# Reading the interface of a minibinder and a DUF2505 protein

The surface that the binder covers on its target, a DUF2505 domain-containing protein from Actinomycetes, combines a helix of acidic and aromatic residues, loops with exposed leucines, and an acidic C-terminal tail. The 67-residue minibinder meets it with an N-terminal loop and three helices.

Target sequence: MKFRHVLTYAAPLDEVYAMLADPEFREFVAQDQLVDAHSVSVSQTGRGMDVAIDLTRSTDGLASFAKSFVGESIKTEQRESWTGTDRASMTLSVPGKPGSMTGTITLTEAAGVTTETIDGDIKVSIPLVGGKLEGVIADLFTTALQVEQEVGTAWLAGEFDAED

Starting binder: VRKYRSSLNLTPEERAEEKELRGRDKLEKARETSDPDERRRLLRLTVRFFSAAGNREGARAARRELR

All structures and outcomes here are computed, and none has been confirmed by experiment. Each step changes the template, the best binder so far, and is judged against it. Only an improvement replaces the template.

## Helix 2 and the flanking loop

What happens with F49W, which enlarges a binder ring that rests on target F28 and Q31? Predicted affinity is lower. The tryptophan keeps only Q31, and although new polar contacts form elsewhere, binder R44 loses its salt bridge to target E24. The larger ring may unsettle its neighbours.

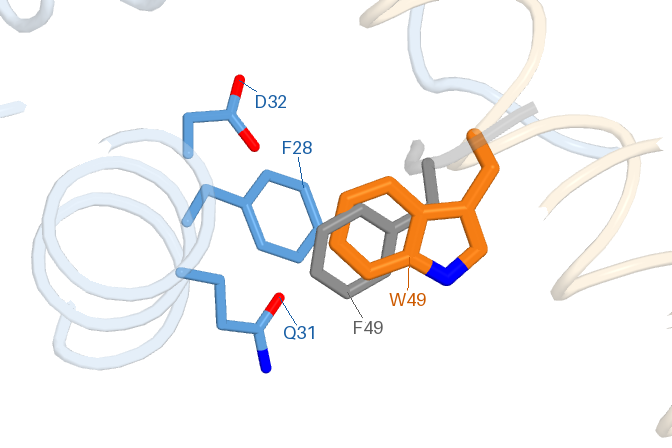
F49W beside target F28, Q31 and D32, with the old side chain gray, the new one orange and target residues blue. Throughout, dashed lines are the polar contacts of just the one model drawn; the text goes by what most predictions agree on, which may be fewer bonds.

Binder R5 grazes target L34, S6 hydrogen-bonds to target D36, and S51 lies against target F160, so what does R5L/S6A/S51D do? It is predicted to be very harmful, and the binder cannot be placed reliably. An aspartate near the acidic tail could be repelled, but the three changes are not separated.

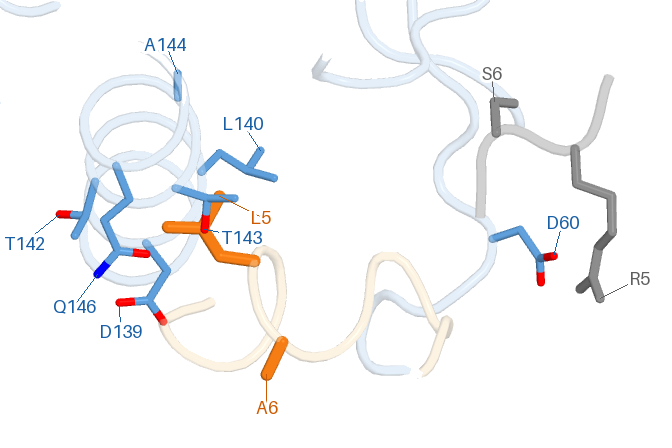
R5L and S6A, laid onto the template's pose, with target D60, D139, L140 and T143.

How about R15Q/F49Q/A52I, where the arginine touches target L34, the phenylalanine meets F28 and Q31, and the alanine just reaches F28 and D32? Predicted affinity falls. Binder Q15 keeps its partner, Q49 holds only target Q31, and I52 leans on target D32. Binder K19 and R48 lose their salt bridges, which may account for the cost.

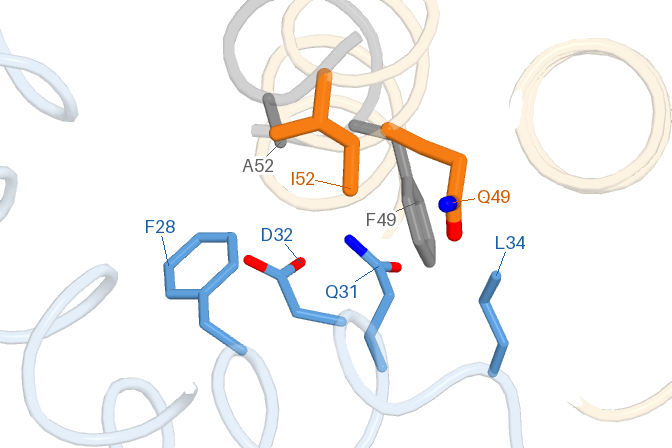
F49Q and A52I with target F28, Q31, D32 and L34.

## The two ends of the binder

Binder R2 has no regular partner, N9 hydrogen-bonds to the backbone of target G61, and R63 to that of target E159 and A162. What follows from R2Y/N9H/R63M? Predicted affinity is much lower. The binder shifts, with Y2 settling on target L62, A63 and V136, while its L8 leaves target R57 and L62. The histidine finds no lasting contact, and the methionine merely touches target A162. The new packing apparently cannot repay these losses.

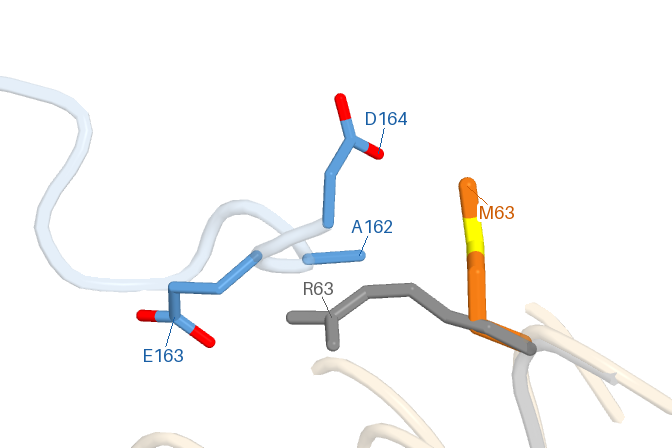
R63M near target A162, E163 and D164, with the old binder laid onto the new pose.

Does S7N/L10K/R63M behave differently, pairing the same tail-contacting arginine with an unengaged serine and a leucine that brushes target L34? This step is also predicted to be very harmful. No dependable arrangement emerges, so contacts cannot explain it, though the shared R63M is a suspect.

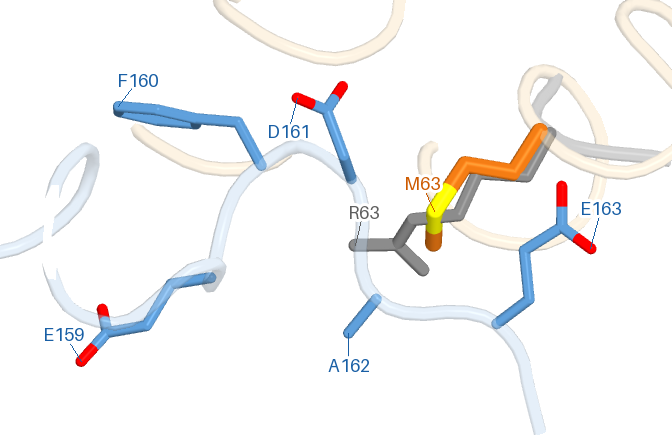
R63M, laid onto the template's pose, beside target E159 through E163.

## Facing the target's acidic helix

What if F49N puts a small polar group in place of the ring on target F28 and Q31? The change is predicted to be harmless, with no gain, so the template stays. The asparagine has no stable partner, but the binder shifts and its R44 reaches target F28. Such compensation may make the ring dispensable, and lost F28 contact alone seems not to explain the tryptophan result.

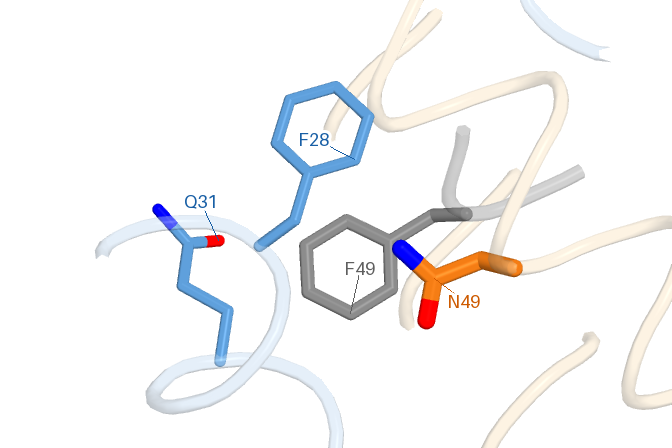
F49N with target F28 and Q31.

And what does A52I do alone, at an alanine that only skims target F28 and D32? Predicted affinity drops sharply. Isoleucine hardly touches D32, while binder R48 loses target E24, F28 and W155, suggesting that the branched side chain crowds this neighbour. The same change cost less alongside R15Q/F49Q, so its effect seems to depend on its surroundings.

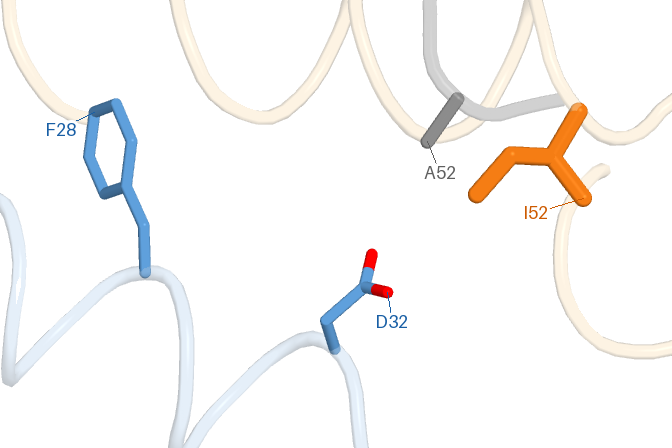
A52I with target F28 and D32.

Binder R48 pairs with target E24 and lies across target F28, W155 and F160. How does R2L/S7D/R48E fare, reversing that charge and replacing two unengaged loop residues? It is predicted to be very harmful, leaving no credible placement. Adding acids and removing arginines plausibly creates repulsion from this acidic surface.

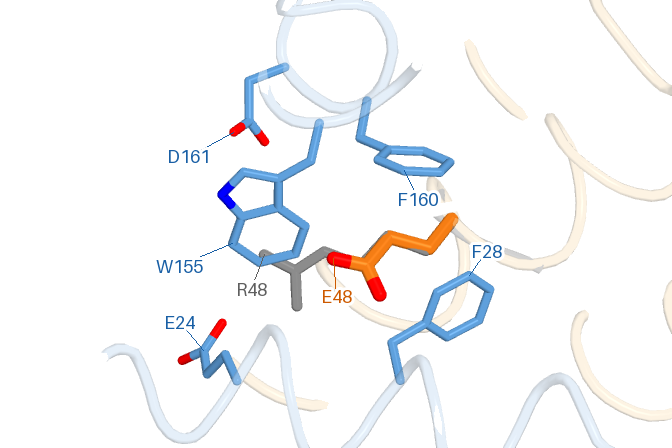
R48E, laid onto the template's pose, among target E24, F28, W155 and F160.

What of R2K/S7E/R44H, at the same free loop positions and the arginine that also pairs with target E24? Predicted affinity is far lower, and the binding geometry is again uncertain. Losing the salt bridge or adding an acid could each be responsible.

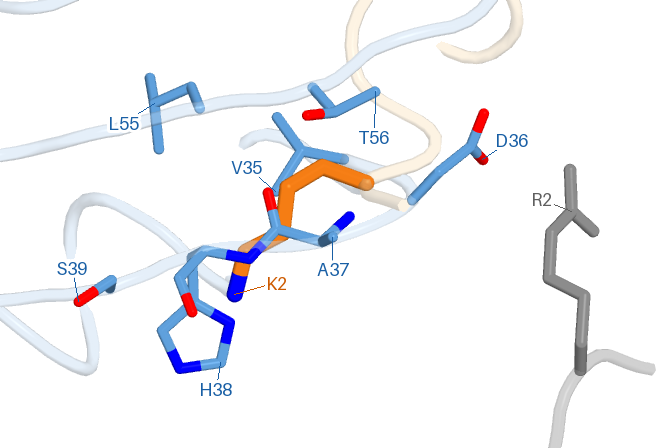
R2K, laid onto the template's pose, with target V35, D36, H38 and L55.

## The rim and the central patch

Does R67K matter, given the terminal arginine's salt bridge to target E163? Predicted affinity is essentially unchanged, and the template keeps arginine. Lysine makes the same bridge, and binder R60 gains contact with target D164. Either positive side chain appears to serve.

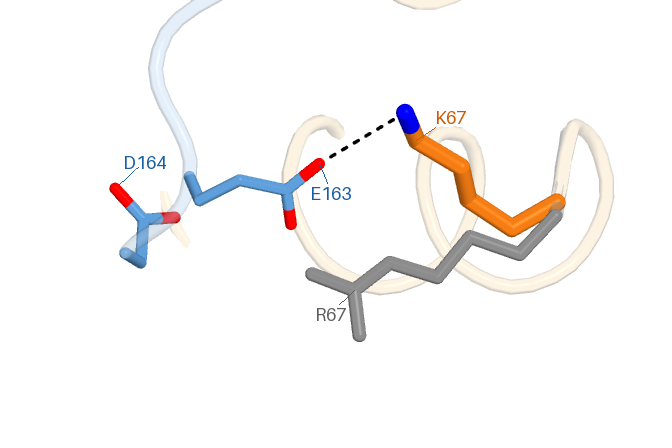
R67K with target E163 and D164.

What comes of N9S/L45F, replacing the asparagine bonded to target G61 and the leucine on target F28 and Q31? The pair is predicted to be helpful and enters the template. Serine sits against target D60, and phenylalanine spans target E27, F28 and Q31. Binder K26 gains a hydrogen bond to Q31, while binder R48 trades its E24 bridge for target D32 and E150. Either change, or this rearrangement, could supply the benefit.

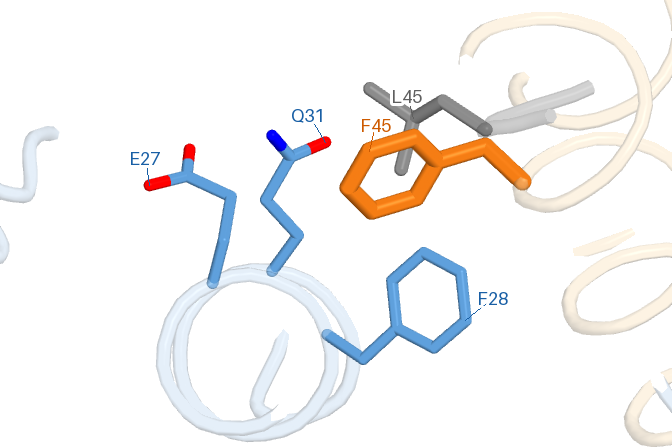
L45F with target E27, F28 and Q31.

Binder S9 now touches target D60, L66 touches target A162, and R48 rests on target F160 while making those two bridges. Where does S9D/R48A/L66V lead? Predicted affinity is much lower. Aspartate and valine keep their predecessors' partners, and alanine touches target F28 and F160, but the bridges vanish and binder L8 leaves target L140. An acid beside D60 may hurt, or alanine may fill too little space.

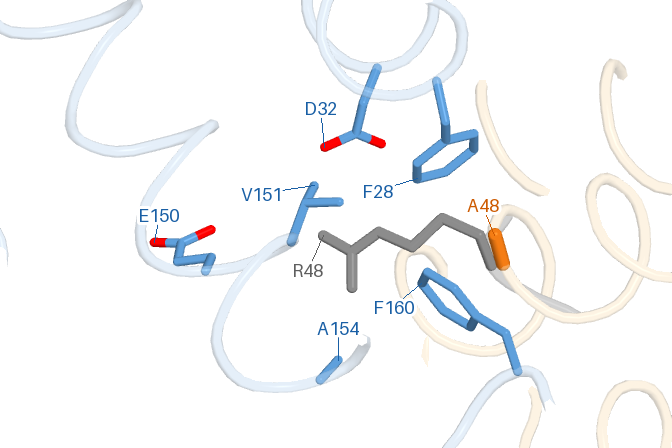
R48A among target F28, D32, E150 and F160.

How does S7Y/S51T/A52K fare, now that binder S7 bonds to the backbone of target Q33 and touches L34, while the other two graze target E159 and D32? It is predicted to be very harmful. Tyrosine lies on target Q33, L34 and T143 without the hydrogen bond, and neither threonine nor lysine finds a partner. Binder K19 also loses its bridge to D32, so forfeited polar contacts may outweigh the added packing.

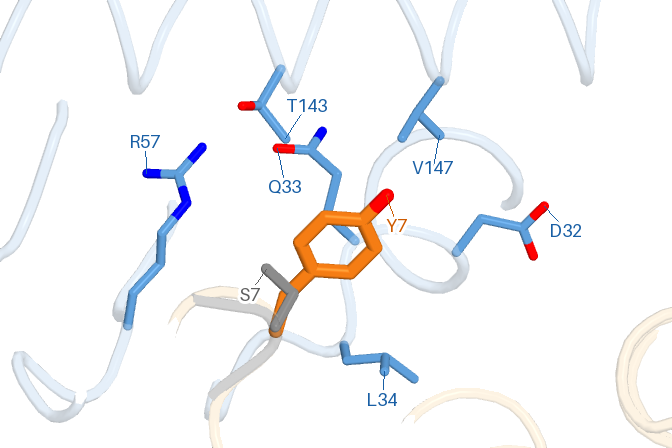
S7Y with target Q33, L34, R57 and T143.

What about V1Q/F45L/A52S, which alters a free terminal valine, the ring on target E27, F28 and Q31, and the alanine near target D32? Predicted affinity is higher, and this becomes the template. Glutamine stays free, leucine covers F28 and Q31, and serine only brushes D32, while binder R44 gains packing against target F28 and F160. No single change can claim the gain, but the design evidently does not need a ring at binder position 45.

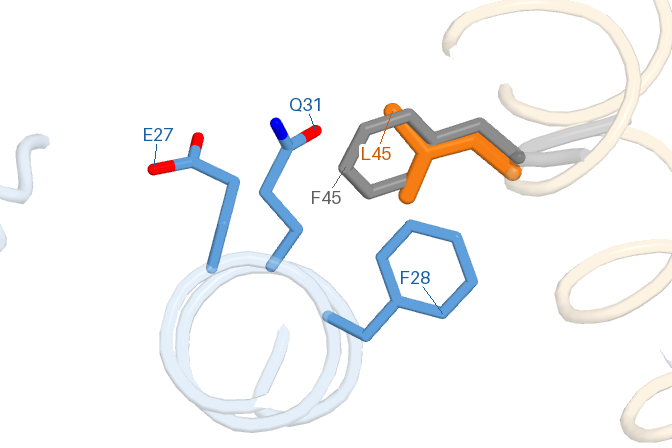
F45L with target E27, F28 and Q31.

Binder R41 just reaches target E24 and F28, a turn away from the leucine on target F28 and Q31. What does R41Y/L45G do? It is predicted to be harmless but no better, and is not kept. Glycine gives up most of the leucine's contact, while tyrosine covers target E24, E27 and F28 and hydrogen-bonds to E27 and Q31. One position probably compensates for the other.

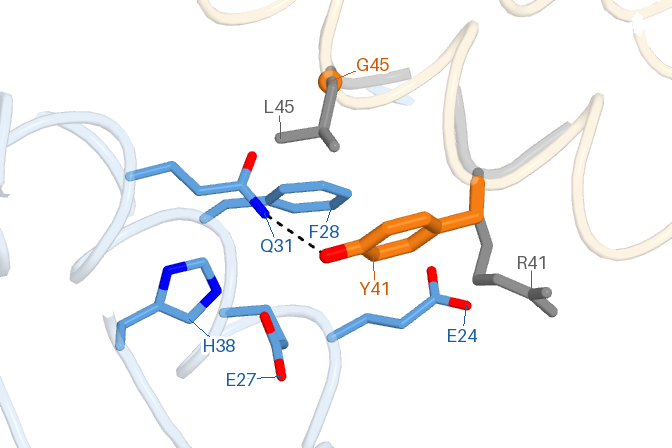
R41Y and L45G with target E24, E27, F28 and Q31.

## The target's tail and hydrophobic patches

What does R63M do by itself, when the arginine hydrogen-bonds to the backbone of target E159 and D161 and lies against E159 and E163? Predicted affinity falls steeply. Methionine touches only target A162, and binder R44 and R48 lose contacts too. Its side chain cannot donate hydrogen bonds, so the tail is probably held less well, which may also have hurt both earlier steps containing this change.

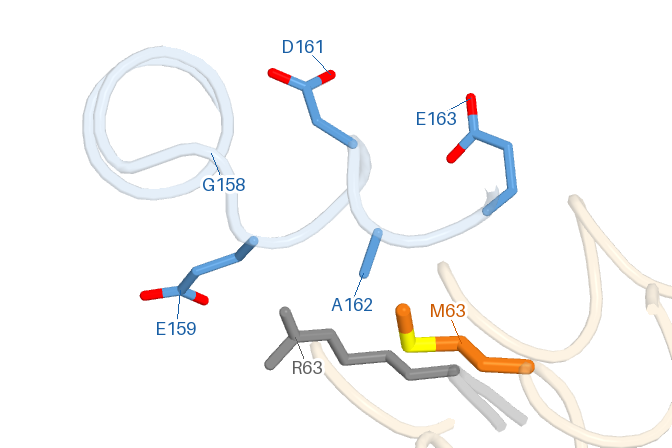
R63M with target E159, D161, A162 and E163.

Binder L8 nestles among target R57, L62 and L140, while binder R44 bridges to target E24, R48 bridges to target D32 and E150, and both touch target F160. What happens with L8R/R44P/R48Y? The combination is predicted to be very harmful, and no trustworthy pose results. A charge in a leucine patch and a proline within a helix are both plausible causes, and the tyrosine's share is unknown.

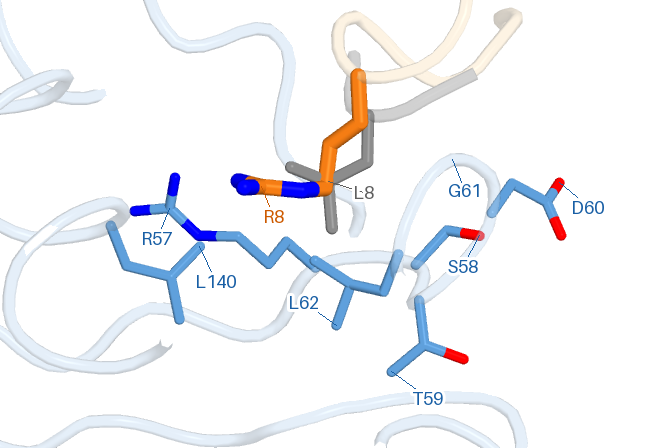
L8R, laid onto the template's pose, near target R57, L62 and L140.

And R48V alone, replacing the arginine that bridges to target D32 and E150 and lies on V151 and F160? Predicted affinity is higher, and the template takes the change. Valine fits against target F28, D32 and F160. Binder S52 gains a hydrogen bond to D32, and binder S6 gains one to the backbone of target S58. A compact nonpolar group seems to suit the space between the two rings. Alanine reached them too, so its poor showing may reflect its smaller size or its companion changes.

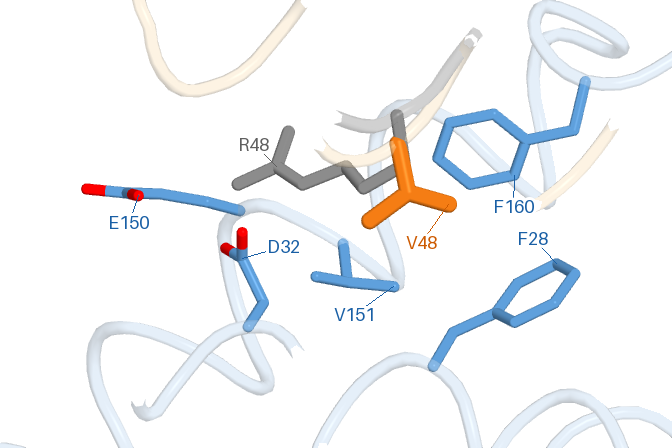
R48V among target F28, D32, E150, V151 and F160.

## The interface as a whole

The best design overall carries V1Q/N9S/R48V/A52S. Its interface is modelled with confidence, and its predicted affinity is far higher than the starting binder's.

Final sequence: QRKYRSSLSLTPEERAEEKELRGRDKLEKARETSDPDERRRLLRLTVVFFSSAGNREGARAARRELR

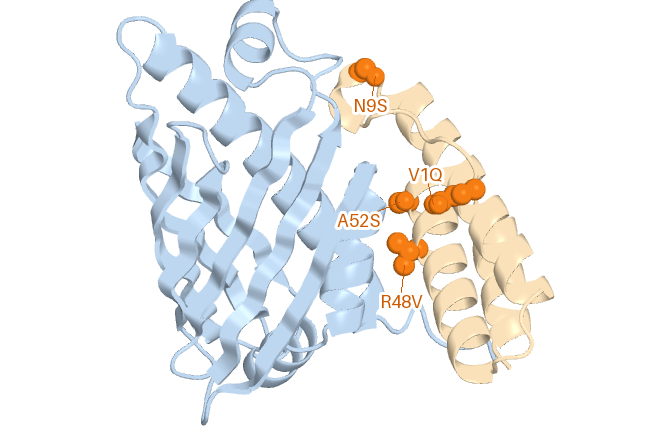
The final complex, with the target pale blue, the binder pale orange and side chains that differ from the start as orange spheres.

The predictions favor compact nonpolar side chains at binder positions 45, 47 and 48, covering target F28 and F160, with valine at 48 supported by a change made alone. In the binder's loop, the favored design keeps L8 against target R57, L62 and L140, flanked by small serines. Helix 1 covers target L34 with long side chains and pairs its K19 with target D32.

Around this packing, the predictions favor positive charge. Binder R40 and R44 meet target E24, and binder R60 and R64 meet target E163. The clearest case is binder R63, whose hydrogen bonds to the tail's backbone methionine cannot replace. There is more latitude at binder position 67, which accepts lysine, and at 49, which accepts asparagine.

The predictions argue against tryptophan at binder position 49 and against bulk at 52, where a small serine can bond to target D32. They also discourage new acidic residues facing this surface, a charge at position 8 and proline in helix 2, although those warnings rest on steps that combine several changes.